# Substitutions in a minibinder against a DUF6892 protein

The target is a DUF6892 domain-containing protein from Streptomycetaceae.

Target sequence: MTAFRDFNFKLLVVEQLMYWDKTLTPEFSLREHMRARGVEDLDAYVEEKELEYTVLDEARAYFEALEIPAELLATVEELTFDGGHQAFMECAPVWDGEDDLFDVRSLDDLDLLPNLKLFTGARELTLTIPDAVEVLEARGIATR

Starting minibinder sequence: SKRVDEEAVEELARKIRRRMRDEEKKREAIEVVEEAYRDGATFEELARRLGERGFWYMGYFVREAAKER

This is the structural model for those sequences.
Amino acid sequence: MTAFRDFNFKLLVVEQLMYWDKTLTPEFSLREHMRARGVEDLDAYVEEKELEYTVLDEARAYFEALEIPAELLATVEELTFDGGHQAFMECAPVWDGEDDLFDVRSLDDLDLLPNLKLFTGARELTLTIPDAVEVLEARGIATR
Amino acid sequence: SKRVDEEAVEELARKIRRRMRDEEKKREAIEVVEEAYRDGATFEELARRLGERGFWYMGYFVREAAKER
């Protein structure tokens, strides 16, 4: 099993491949996923269960189990860290960017991306990984 | 690029009110959306304005609203 060590790093890869490139299929929609499980109104469900500002168990389970083929991982030439990612909203449907819920805590998973050339938003990582820019650049990855 | 319309303002304001914890930031984010509409801004420009204010979280919803139009 090819396993990501950092869930939030995996979500950056998912954003690129599933939501932008659309080469990782099928596309995951938390709303549709929960509707299939009998939850018609996701917003009401989140409010009733007091799940605001959390990753829902159903989304965590889905993305943790998601297999990304090495040939798709090899197609990743760019990654972006951006609070507006769809992958974040498909995990935490009520979230406002005011906490560390999706902070990347390890860059060990860079080993899974042999062709990565550019990381946008790398300076935002330095709040959690102070040497993130240096780590990326030492691997030949341009930062912005 | 498509311009922010009144329906998009209502949609985005509803999402901000429902999701944001901080009342002052909520008010500020709504004002950015309303001002963009008054200025005739595109959705791309709205996303930029929100990001400059630290509301990059709203980027997904701005892109979603743009696709619906």

Every structure and outcome here is computed, so the rankings reflect predicted interfaces and not measured affinities.

1. The substitution R63L, in helix 4 of the binder, is predicted to be strongly deleterious. In the starting design, R63 hydrogen-bonds to the backbone of target G84. The leucine variant cannot be placed on the target with confidence. A leucine side chain has neither the reach nor the hydrogen-bond donors of arginine, which probably makes it a poor partner for this loop. The starting design remains the incumbent, the best design so far and the basis for the next variant.

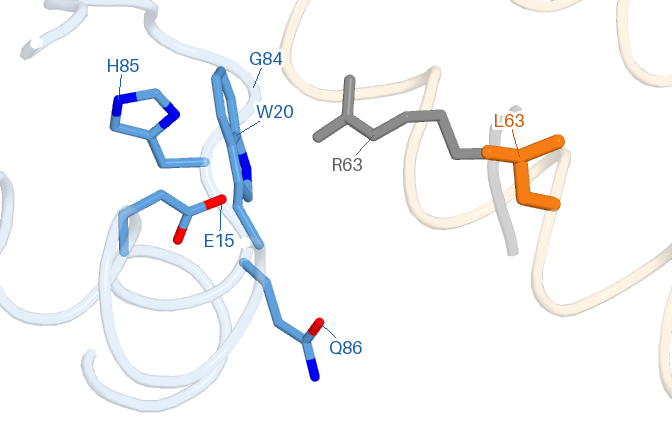
R63L is shown with the old side chain in gray, the new one in orange, and target residues including G84, H85 and Q86 in blue. In every panel, a dashed line is a polar contact in that particular model; the text goes by what most predictions agree on, which may be fewer bonds.

2. With A29V, in binder helix 2, predicted affinity falls. A29 has no consistent contact with the target, yet the valine variant lacks a reliable binding geometry. The contacts do not explain this result, although the bulkier, branched side chain might disturb the binder's own packing. Alanine stays.

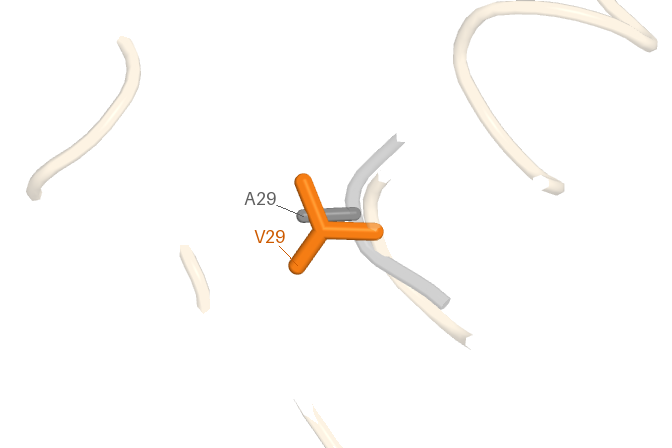
A29V is shown with no target residue close enough to be drawn.

3. R18K, in binder helix 1, is predicted to be neutral. Arginine forms a salt bridge with D43, in a helix of the target, and lysine keeps that bridge while also packing against the aspartate. Either long, positively charged side chain appears able to fill this role. The incumbent keeps R18.

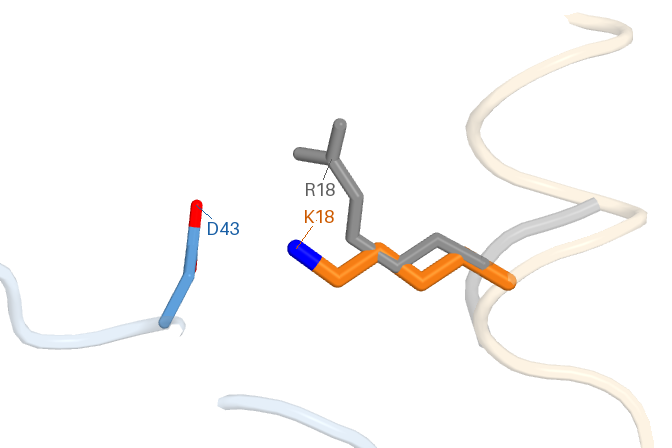
R18K is shown beside target D43.

4. The variant carrying R19W, also in helix 1, underperforms badly in silico. Binder R19 makes a backbone hydrogen bond to target Y53, hydrogen-bonds to the backbone of target P93 and rests against target V94. With tryptophan, no dependable complex emerges. A plausible reading is that the large, rigid indole cannot fit against these loops as the flexible arginine does. The substitution is dropped.

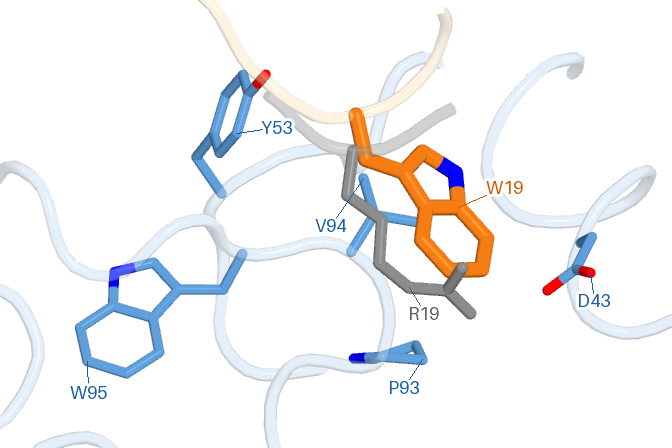
R19W is shown with target D43, Y53, P93, V94 and W95.

5. With Y57A, in binder helix 4, predicted affinity rises sharply. Tyrosine lies against target M89, W95 and D96 and hydrogen-bonds to the W95 backbone, whereas alanine keeps just the packing with W95 and D96. Nearby, binder M58 now meets target D96, and binder Y60 packs against target G84, although binder W56 and Y60 lose their main-chain hydrogen bonds to G84. Removing the ring may let the helix settle into a better fit, so a residue rich in contacts can still be a hindrance. Y57A is carried forward in the new incumbent.

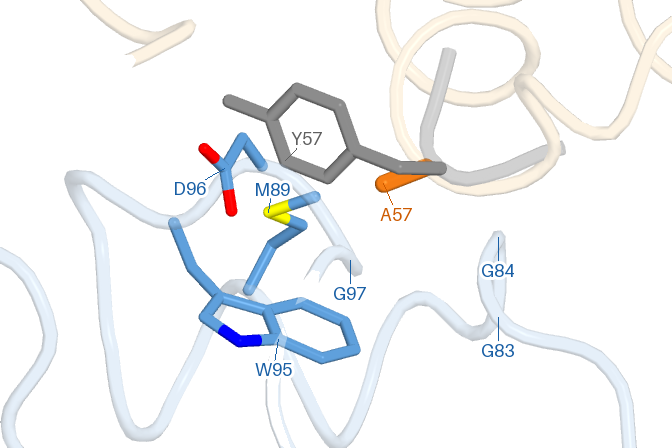
Y57A is shown among target residues including G84, M89, W95 and D96.

6. Y60N, in the same helix, is predicted to be highly deleterious. Binder Y60 spreads across target G84, Q86 and M89, and the asparagine variant has no well-defined position on the target. A small polar amide probably cannot replace the broad aromatic surface, particularly against the nonpolar methionine. The incumbent retains tyrosine.

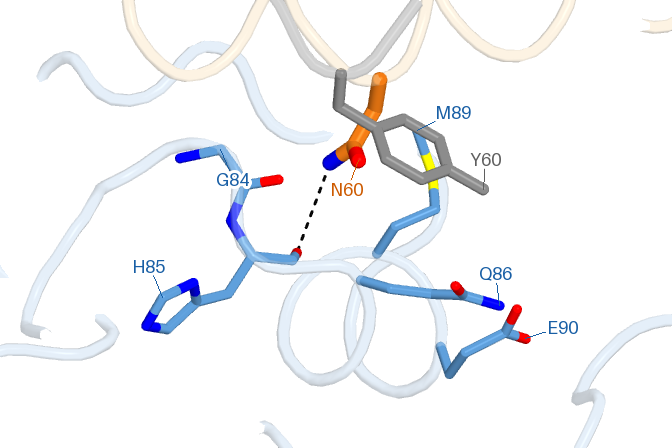
Y60N is shown with target G84, H85, Q86, M89 and E90.

7. For M58H, also in helix 4, predicted affinity falls steeply. Binder M58 has rested against target D96 since Y57A was adopted, but with histidine the modelled complex becomes uncertain. Methionine is flexible and nonpolar, and a rigid, polar ring may fit poorly either against the target or among the binder's own helices. M58 is kept.

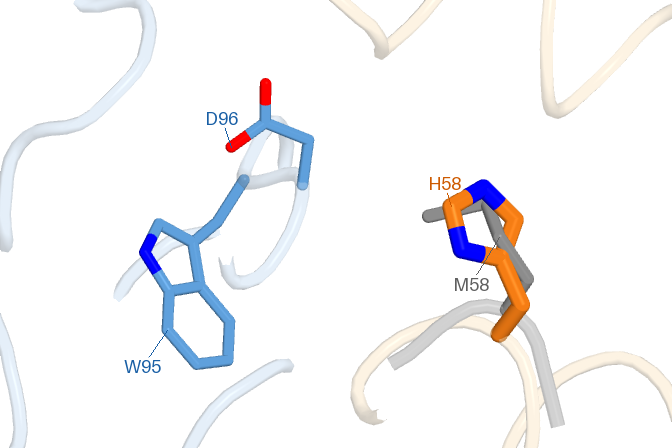
M58H is shown next to target W95 and D96.

8. The K25H variant, altered in binder helix 2, underperforms by a wide margin in silico. K25 lies along target E98 and forms a salt bridge with it, while the variant yields no trustworthy bound structure. Histidine is shorter and mostly uncharged at neutral pH, so it likely offers neither the reach nor the charge that suits this acidic loop. Lysine remains.

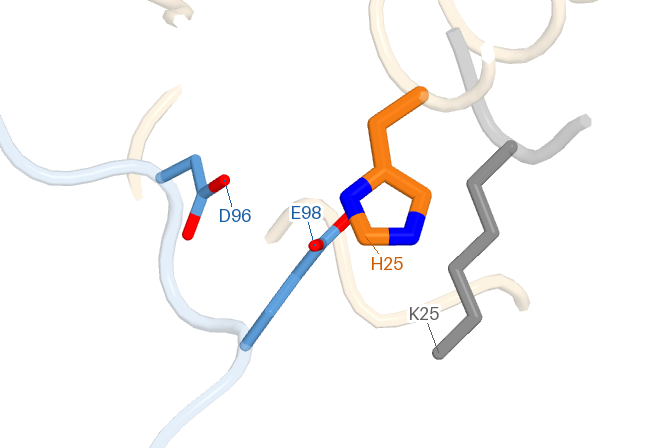
K25H is shown with target D96 and E98.

9. A57Q is predicted to be strongly deleterious. In the incumbent, the methyl group of A57 fits between binder helix 4 and target W95 and D96. Glutamine leaves the binder without a convincing placement. It can form hydrogen bonds, but it also restores bulk where shrinking tyrosine helps, which suggests that space is limited here. Alanine is retained.

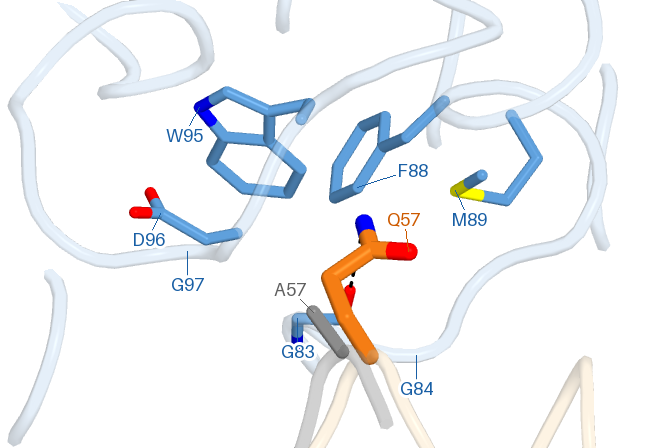
A57Q is shown among target residues including F88, M89, W95 and D96.

10. With R21I, in the binder loop between helices 1 and 2, predicted affinity falls markedly. R21 leans on target Y53, forms salt bridges with target D96 and D99, and makes a backbone hydrogen bond to D96. The isoleucine variant cannot be docked reliably. Its side chain could supply nonpolar packing, but the lack of a charge to pair with the aspartates is a likely cause of the loss. The incumbent stands.

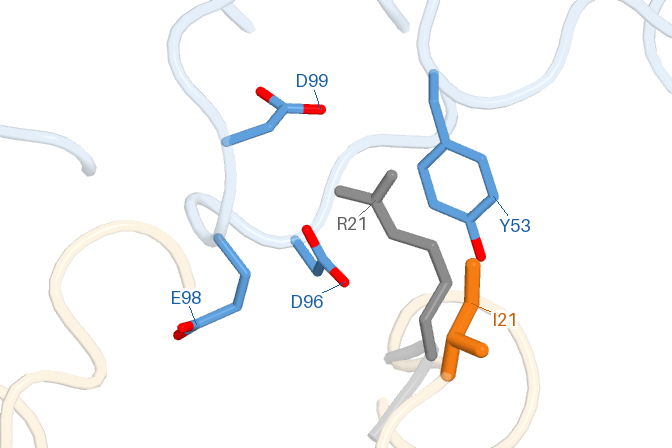
R21I is laid onto the earlier design's pose, with target Y53, D96, E98 and D99.

11. The variant with A57L, in helix 4, underperforms severely in silico. The close fit of binder A57 against target W95 and D96 gives way to an unresolved binding mode. Nonpolar leucine, polar glutamine and aromatic tyrosine all rank far below alanine, so size seems to matter more than polarity at this position. A57 stays.

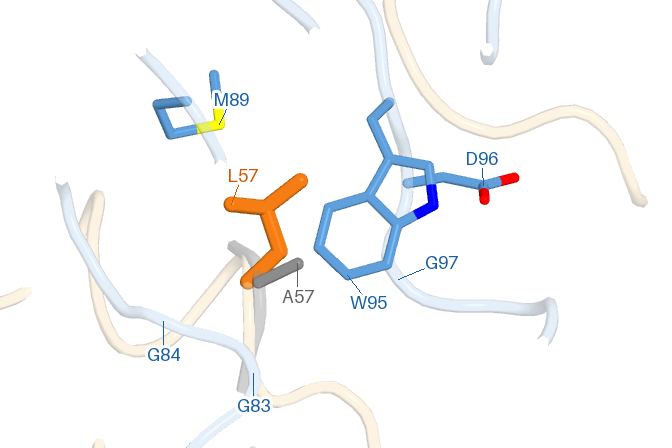
A57L is shown with target G83, G84, M89, W95, D96 and G97.

12. R21P is predicted to be very deleterious. The prediction no longer settles on a bound arrangement. Proline cannot reproduce the salt bridges from binder R21 to target D96 and D99. It also lacks a backbone NH and restricts the shape of the loop, which could compromise the backbone hydrogen bond to D96, though this variant cannot separate those effects from the loss of charge. Arginine is kept.

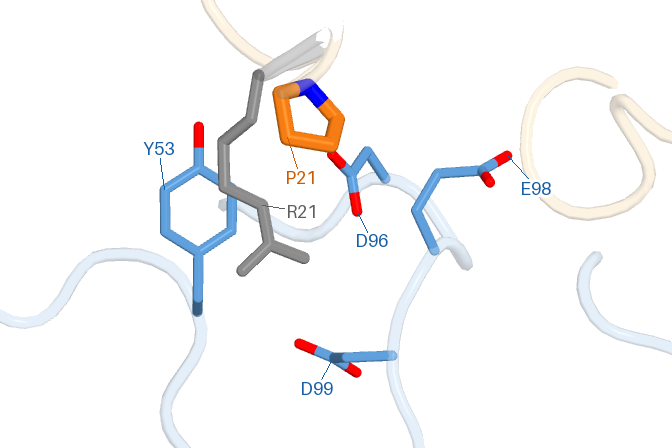
R21P is superimposed on the earlier design's pose, beside target Y53, D96, E98 and D99.

13. With R21N, predicted affinity again falls far below the incumbent's. Asparagine is polar, common in loops and has an ordinary backbone, yet the variant's position on the target is doubtful. Polarity alone thus appears insufficient. The binder probably needs the length and charge of arginine to lie against target Y53 while reaching target D96 and D99. R21 remains.

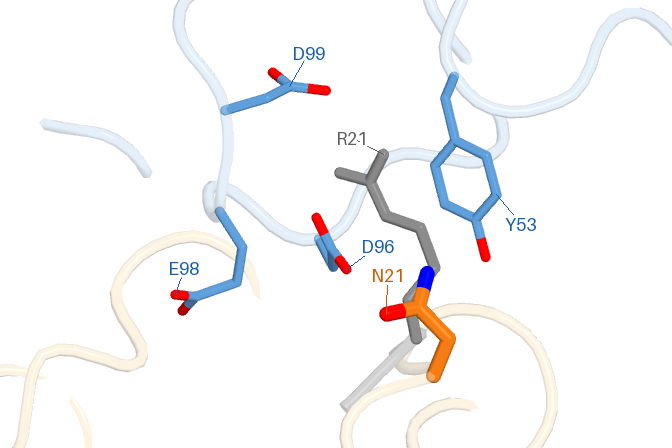
R21N is overlaid on the earlier design's pose, near target Y53, D96, E98 and D99.

14. W56S, in binder helix 4, is predicted to be beneficial. Tryptophan simply rests against target G83. Serine hydrogen-bonds to the G83 backbone and regains the main-chain hydrogen bond to target G84 that was lost with Y57A. Farther along the helix, binder R63 gains a salt bridge with target D82. Glycines leave their backbone accessible, so a small hydroxyl-bearing side chain may suit this loop better than a bulky ring does. The new incumbent carries W56S and Y57A.

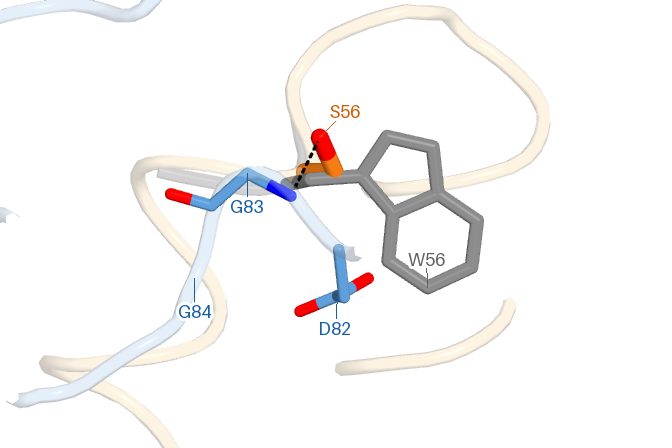
W56S is shown with target D82, G83 and G84.

15. The R19H variant, altered in binder helix 1, outperforms the incumbent in silico. Histidine preserves what arginine does: the backbone hydrogen bond to target Y53, the hydrogen bond to the backbone of target P93, and the packing against target V94. The contacts therefore do not account for the gain. Given the result with tryptophan, a compact ring that can hydrogen-bond may fit where a larger one cannot, and a permanent positive charge seems unnecessary. R19H joins W56S and Y57A in the incumbent.

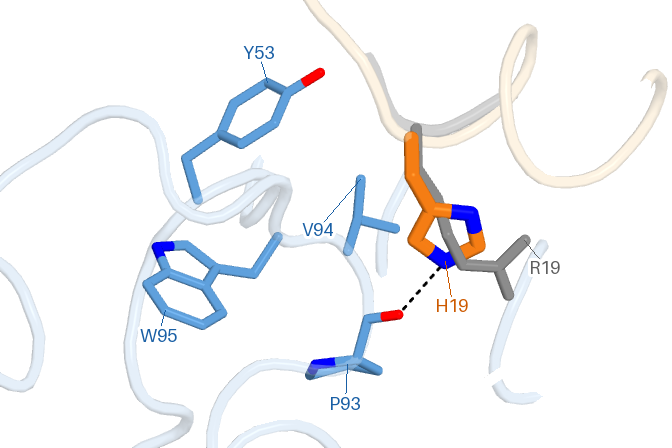
R19H is shown with target Y53, P93, V94 and W95.

16. With M20V, in the binder loop after helix 1, predicted affinity is essentially unchanged. Methionine packs against target D96, whereas the shorter valine only grazes target Y53 and D96, and binder M58 also loses its contact with D96. This packing appears dispensable, which suggests that the penalty for M58H involves more than losing that contact. The incumbent keeps M20.

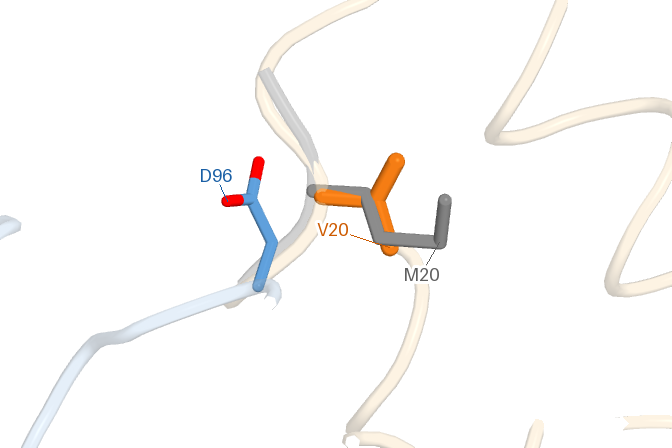
M20V is shown beside target D96.

17. R21W is predicted to be severely deleterious. Tryptophan could in principle pack against target Y53, as binder R21 does, but it cannot form salt bridges with target D96 and D99, and no credible complex is obtained. Isoleucine, proline, asparagine and tryptophan differ widely in shape, and all fare badly. Their shared lack of positive charge is the simplest explanation, although the particular geometry of arginine may matter too. R21 is retained.

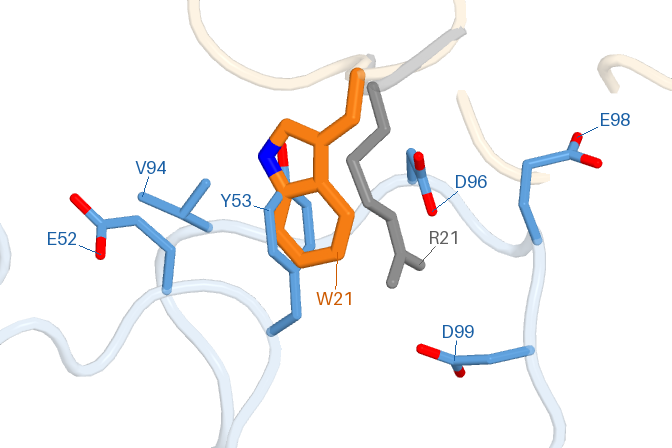
R21W is laid onto the earlier design's pose, with target residues including Y53, D96 and D99.

18. The R18D variant, altered in binder helix 1, performs on a par with the incumbent in silico. Although R18 forms a salt bridge with target D43 in the starting design, in this incumbent it merely brushes target D43, Y53 and V94. Aspartate makes only marginal contact with V94. The position seems to have become peripheral, which would explain why even a charge reversal is tolerated. The substitution is not adopted.

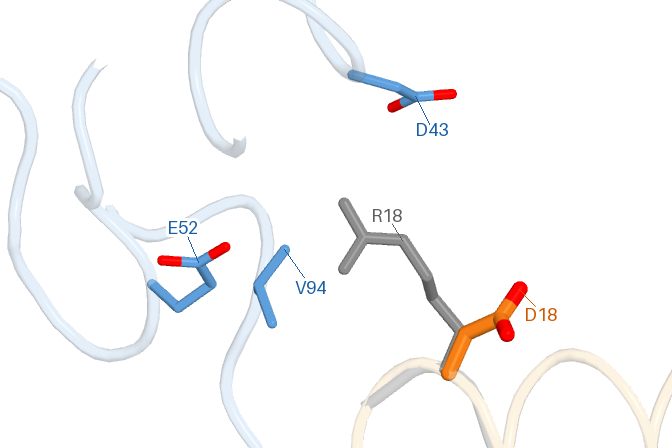
R18D is shown with target D43, E52 and V94.

The best design overall combines R19H, W56S and Y57A. It far outperforms the starting design in silico, and its interface is predicted with confidence.

Final minibinder sequence: SKRVDEEAVEELARKIRRHMRDEEKKREAIEVVEEAYRDGATFEELARRLGERGFSAMGYFVREAAKER

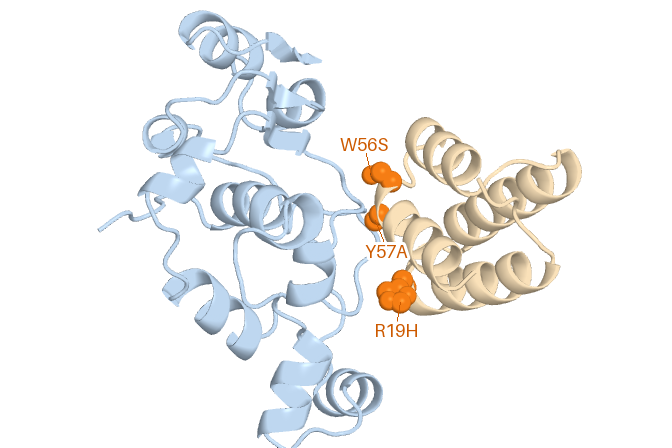
The whole final complex is shown with the target in pale blue, the binder in pale orange, and the side chains changed by R19H, W56S and Y57A as orange spheres.

The predictions favor a binder that presents long, positively charged side chains to the target's acidic loop. Binder R21 pairs with target D96 and D99, and binder K25 with target E98. Beside them, binder position 19 favors histidine over arginine for hydrogen bonding and packing at target Y53, P93 and V94.

Along binder helix 4, the predictions favor small residues where the helix appears to approach the target closely: serine at 56 for the backbone of target G83 and G84, and alanine at 57 against target W95 and D96. Larger side chains serve farther along. Binder M58 is preferred to histidine, the aromatic Y60 covers target G84, Q86 and M89, and binder R63 reaches target D82 and the G84 backbone. Binder F61 also lies against target M89, though no variant tests it.

The changes to avoid in the binder, according to these predictions, are bulk at 57, tryptophan at 19 or 56, uncharged replacements at 21, 25 or 63, a small polar residue at 60, and valine at 29, even though A29 makes no steady contact with the target. Binder positions 18 and 20 tolerate the substitutions tried, with no predicted gain.